# Tuning a minibinder against a carboxymuconolactone decarboxylase family protein

How do you cover a greasy patch without stranding the polar groups around it? That is the problem on this carboxymuconolactone decarboxylase family protein, where phenylalanines and isoleucines lie beside lysines, acidic residues and exposed glycine backbone. All the complexes here are computed, and the binding outcomes are predictions drawn from them, not measurements.

Target: MATITPIDPAAATGRAKEIFEGPLKGKSFNIFKAMAVAPAALDAYLGMSGALSKGVLTPAEREVIHLSLGQARSCDYCVAAHTAIGKGAGMTEAQTIEARKGTMADPRLNAMAKFVLQLEEKKGFASEADVAAFRKAGYTDAHLAETIAHVGLATFTNYFNHVNHTPVDFPPAPAI

Starting binder: GPAEVELDKRNAGFVEALLFPLEFEKLPMPDEDIAIMRAFIADVRNGENPPEEHKALARRLNAEYRDDVMDFFKPF

The 76-residue binder meets the target mainly through helices 1 and 3 and its C-terminal tail. Each mutant is compared with the parent sequence, meaning the best design so far.

## 1. G13Q/F76V

G13Q/F76V is predicted to strongly disfavor complex formation. The parent's tail residue Phe76 nestles among target Phe29, Ile31, Phe32, Ile85 and Phe170, while its Gly13, in helix 1, grazes target Lys87 and Met91. Valine probably underfills the pocket, but the mutant cannot be placed reliably, and glutamine may share the blame.

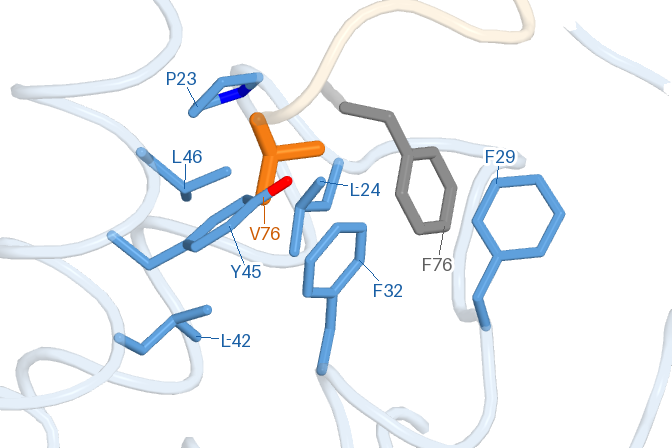
F76V overlaid on the parent's pose, old side chain gray and new orange, with target residues including Phe29, Phe32 and Tyr45 in blue. Throughout, dashed lines are the polar contacts of just the one model drawn; a bond that most other predictions lack is treated as absent in the text.

## 2. R10H/F72N

For R10H/F72N, the computed verdict is severely destabilizing for binding. In helix 1, histidine keeps Arg10's contacts with target Gly90 and Thr92 but loses its hydrogen bond to Gln95. In helix 3, Phe72 rests against target Lys27 and Phe29, which asparagine hardly reaches. Lost nonpolar coverage plausibly contributes.

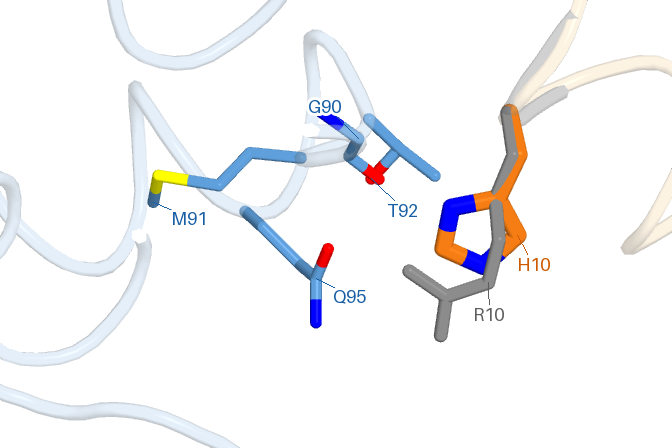
R10H beside target Gly90, Thr92 and Gln95.

## 3. R10L/E16Q/V69A

It seems from the model that R10L/E16Q/V69A binds far less strongly than the parent sequence. The replacements remove Arg10's hydrogen-bonding group, neutralize Glu16, which pairs with target Lys87, and shorten Val69, a helix 3 contact with target Gly88. No dependable binding geometry emerges, so the cause stays unresolved.

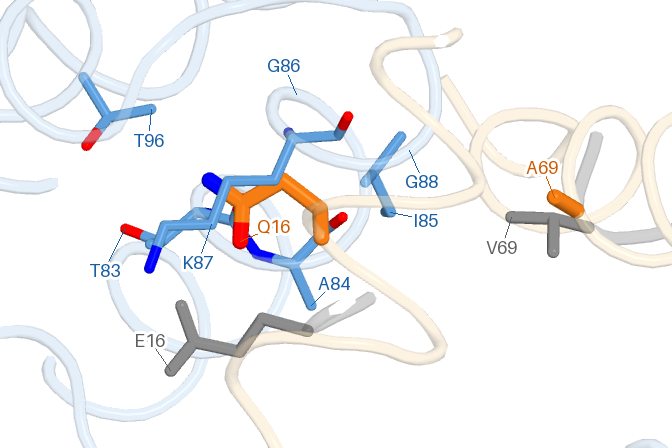
E16Q and V69A overlaid on the parent's pose, near target Ala84, Lys87 and Gly88.

## 4. E6H/K9Y

The predicted binding outlook for E6H/K9Y is negative. Early in helix 1, Glu6 skims target Thr92, whereas histidine finds no lasting partner. Tyrosine leans on Thr92 as Lys9 does, so its ring apparently adds little. Binder Arg10 also loses its hydrogen bond to target Gln95.

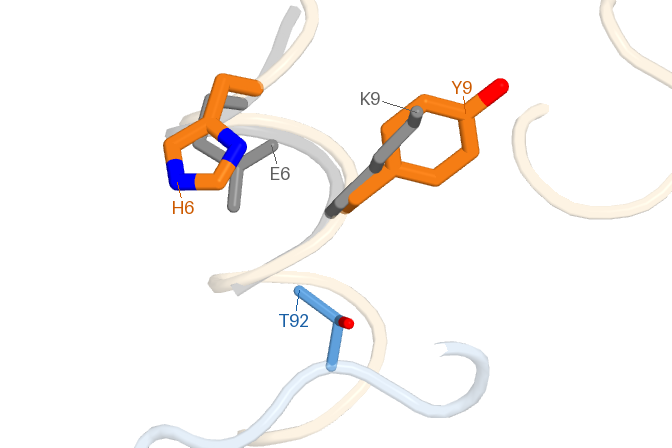
K9Y and E6H with target Thr92.

## 5. F14W/F20K/M70W

The binder with F14W/F20K/M70W is a much weaker predicted hit than the parent sequence. Phe20, in helix 1, covers target Phe29, Asp169, Phe170 and Pro171. Lysine hydrogen-bonds to Asp169's backbone but gives up Pro171, and its charge probably suits this aromatic patch poorly. Both tryptophans still touch the target around Gly88, though their bulk could also hurt.

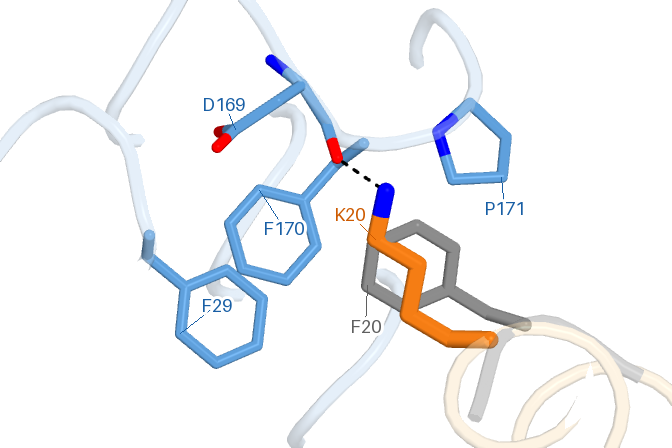
F20K against target Phe29, Asp169, Phe170 and Pro171.

## 6. E25D/R45L/F76E

By prediction, E25D/R45L/F76E heavily disfavors complex formation. Binder Glu25 only brushes target Gly26, but Arg45, in helix 2, forms a salt bridge with target Glu93 that leucine cannot make. Glutamate at 76 would put a charge in the hydrophobic pocket. That looks costly, although the model settles on no trustworthy arrangement.

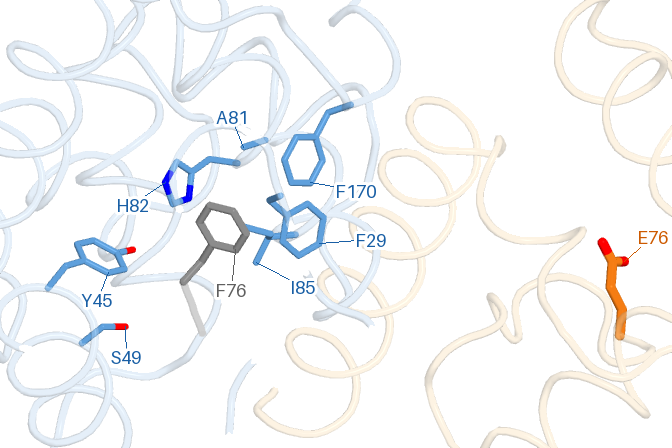
F76E overlaid on the parent's pose, among target Phe29, Tyr45, Ile85 and Phe170.

## 7. G1D/R45S/P75D

The modelled verdict on G1D/R45S/P75D is strongly destabilizing for binding. The binder's first residue stays off the target, and Ser45 forfeits the bridge to target Glu93. In the tail, Pro75 fits against target Leu24, Lys27 and Phe32. Aspartate abandons Phe32 and pairs with Lys27, while binder Asp71 loses its own bridge to that lysine. Binder Phe73 and Phe76 also shed contacts, suggesting that proline's rigid ring positions its neighbors.

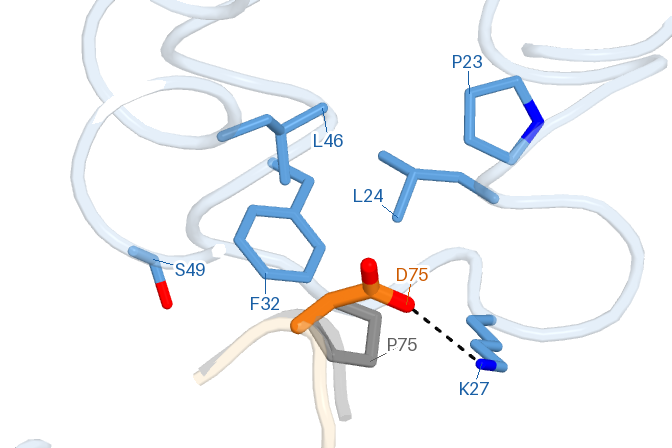
P75D near target Leu24, Lys27, Phe32 and Leu46.

## 8. E16G/F72W

The E16G/F72W mutant appears, as modelled, to bind less strongly than the parent sequence. Tryptophan preserves Phe72's contacts with target Lys27 and Phe29. Glycine erases Glu16's salt bridge to target Lys87 and may loosen helix 1. Contacts with target Gln95 and Pro59 also disappear, and either replacement could be responsible.

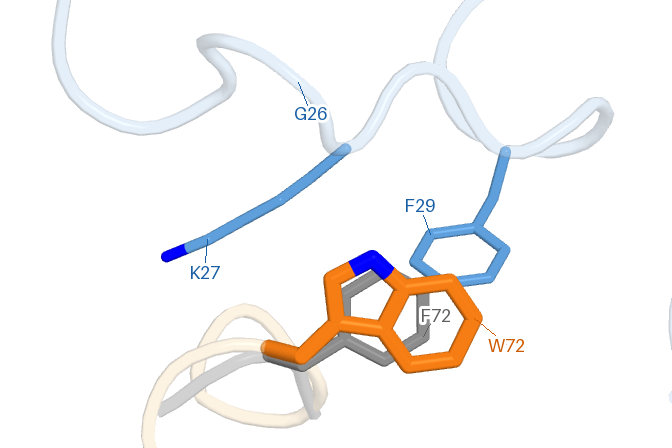
F72W beside target Gly26, Lys27 and Phe29.

## 9. M70L/F73Q/P75Y

For M70L/F73Q/P75Y, the computed binding outlook is very negative. Leucine retains Met70's contacts with target Pro59 and Ala89. Phe73, in helix 3, spans target Ala84, Ile85 and Phe170, but glutamine reaches only Ile85. Tyr75 leaves proline's niche for target Pro23, Leu46 and Gly50, and binder Phe76 loses touch with target Ile31 and its backbone bond to Tyr45. The tail probably seats less well.

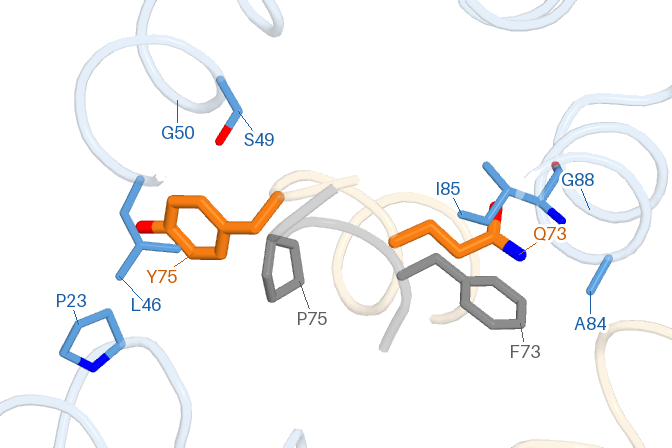
P75Y and F73Q with target Pro23, Leu46, Ala84 and Ile85.

## 10. R10F/F76Y

With R10F/F76Y, the binder is expected to be a far weaker hit than the parent sequence. Phe10 touches target Gly90 without arginine's hydrogen bonds. Tyr76 trades target Phe29 and Phe170 for Tyr77, Ala81 and His82, perhaps shifting to accommodate its hydroxyl. Binder Lys9, Phe14 and Met70 lose contacts too, so the disturbance is widespread.

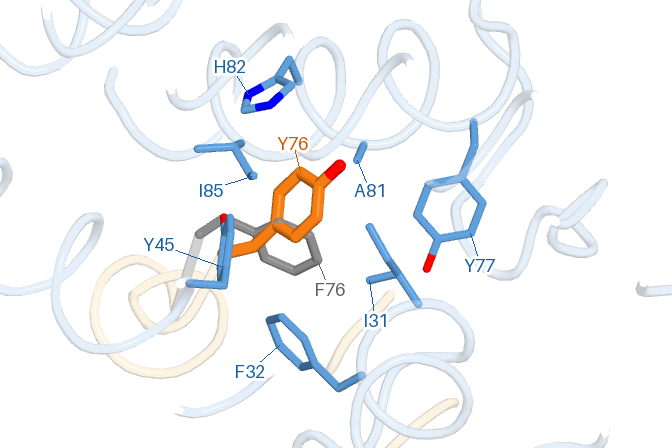
F76Y among target Ile31, Phe32, Tyr77, Ala81 and His82.

## 11. F20N/R66E/F73L

F20N/R66E/F73L is expected to greatly disfavor complex formation. Asn20 scarcely reaches the aromatic patch that Phe20 covers, and Leu73 keeps target Ile85 but loses Ala84 and Phe170. In helix 3, Glu66 drops arginine's faint contact with target Gly88 and Ala89. Removing both rings plausibly leaves target Phe170 poorly covered.

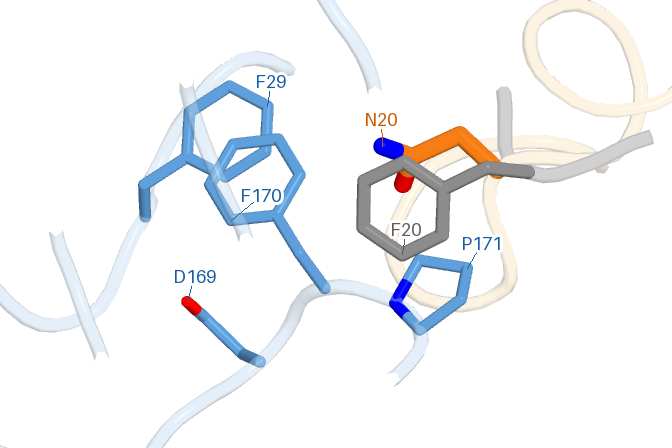
F20N facing target Phe29, Asp169, Phe170 and Pro171.

## 12. G13Y/D71E

The predicted verdict for G13Y/D71E is sharply destabilizing for binding. Glutamate keeps Asp71's salt bridge and backbone hydrogen bond to target Lys27. Tyr13 reaches target Thr92 and Glu93, beyond glycine's range, but binder Lys9 loses Thr92 and Arg10 loses its bond to target Gln95. Together with mutant 1, this hints that position 13 has little room, though neither isolates it.

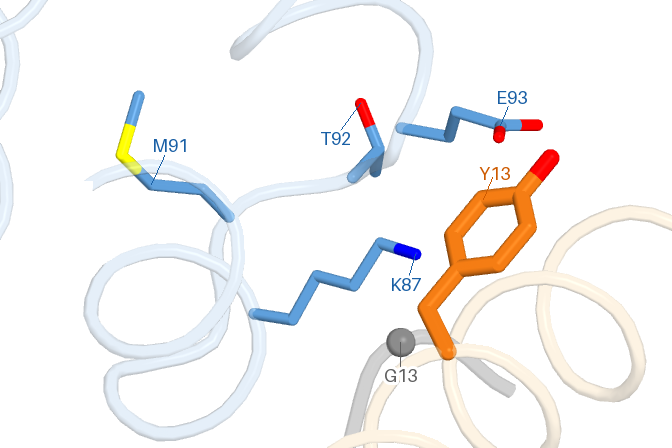
G13Y near target Lys87, Met91, Thr92 and Glu93.

## 13. P2A/E25Q/R45K

It seems from the prediction that P2A/E25Q/R45K binds more strongly than the parent sequence. In helix 1, Gln25 turns a glancing contact with target Gly26 into a hydrogen bond to its backbone, possibly because an amide can donate where a carboxylate cannot. Lys45, like arginine, pairs with target Glu93 while lying near like-charged Lys87, and position 2 stays clear of the target. The new bond is a reasonable but unproven explanation. All three replacements carry forward.

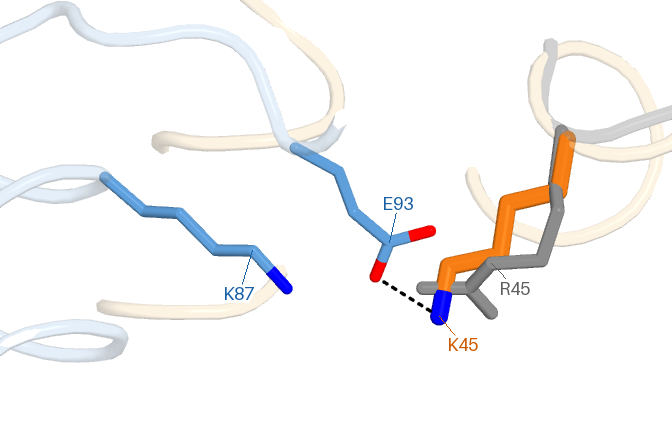
R45K with target Lys87 and Glu93.

## 14. F14I/F24M/K45L

The modelled binding outlook for F14I/F24M/K45L is strongly negative against the new parent sequence. In helix 1, position 14 switches from target Gly88 to Gly90, and Met24 keeps Phe24's contact with target Phe29 but loses Lys27. Leu45 touches target Glu93 without balancing its charge. Both the missing salt bridge and reduced aromatic coverage could matter.

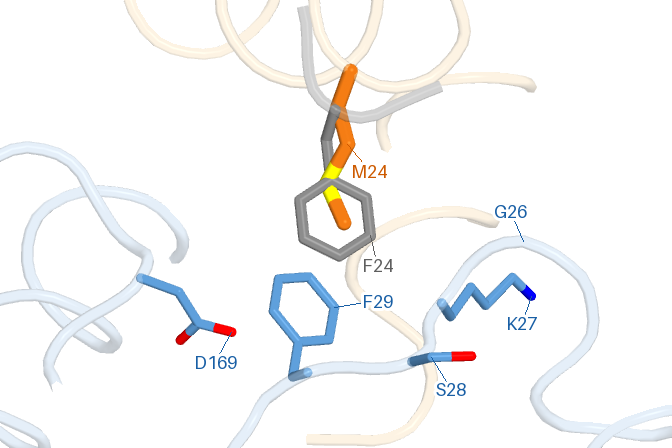
F24M beside target Gly26, Lys27 and Phe29.

## 15. V5R/P21M

The binder with V5R/P21M is a stronger predicted hit than the parent sequence. Neither helix 1 position holds a contact with the target before or after, so direct contacts don't explain the gain. Elsewhere, binder Glu16 and Val69 settle against target Lys87 and Gly88, respectively. Removing a helical proline or an exposed valine might favor the helix. Both replacements are kept.

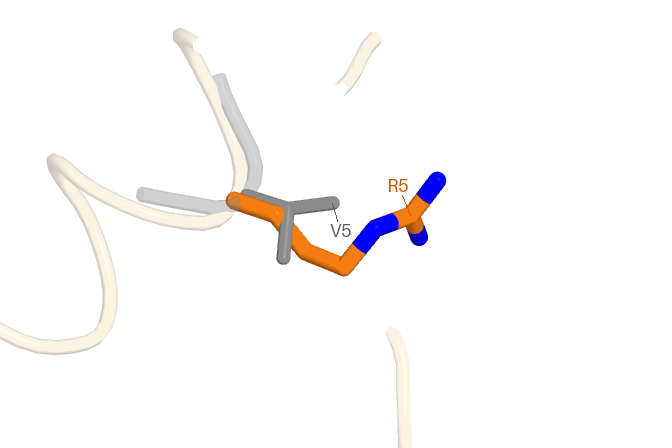
V5R, with no target residue near enough to draw.

## What this target wants

The best design is mutant 15, carrying P2A/V5R/P21M/E25Q/R45K. Its predicted binding is far better than the starting binder's, and its interface is modelled with confidence.

Final binder: GAAERELDKRNAGFVEALLFMLEFQKLPMPDEDIAIMRAFIADVKNGENPPEEHKALARRLNAEYRDDVMDFFKPF

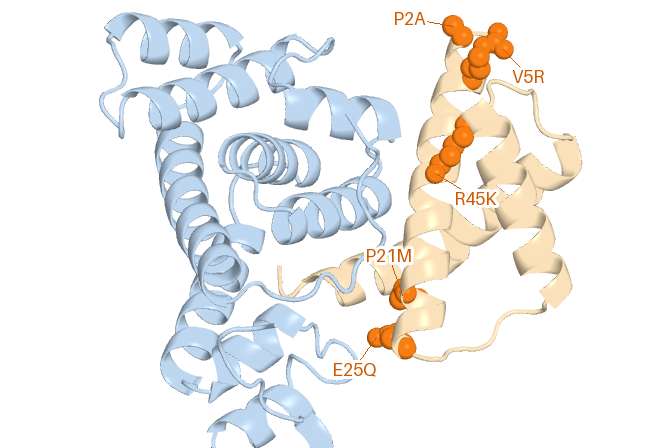
The final complex, with the target pale blue, the binder pale orange and side chains that differ from the start as orange spheres.

Every mutant combines replacements, so individual preferences are inferred. The predictions favor phenylalanine at binder positions 20, 73 and 76, covering the hydrophobic surface around target Phe29, Ile85 and Phe170, with rings at 24 and 72 alongside and Pro75 seating the tail.

At the rim, they favor acidic side chains at binder positions 16 and 71 for target Lys87 and Lys27, a positive charge at 45 for target Glu93, and an amide at 25 for target Gly26. They argue against smaller or polar substitutes for the core rings, bulk at 13, and replacing the tail proline. Positions off the interface, such as 5 and 21, are also worth exploring.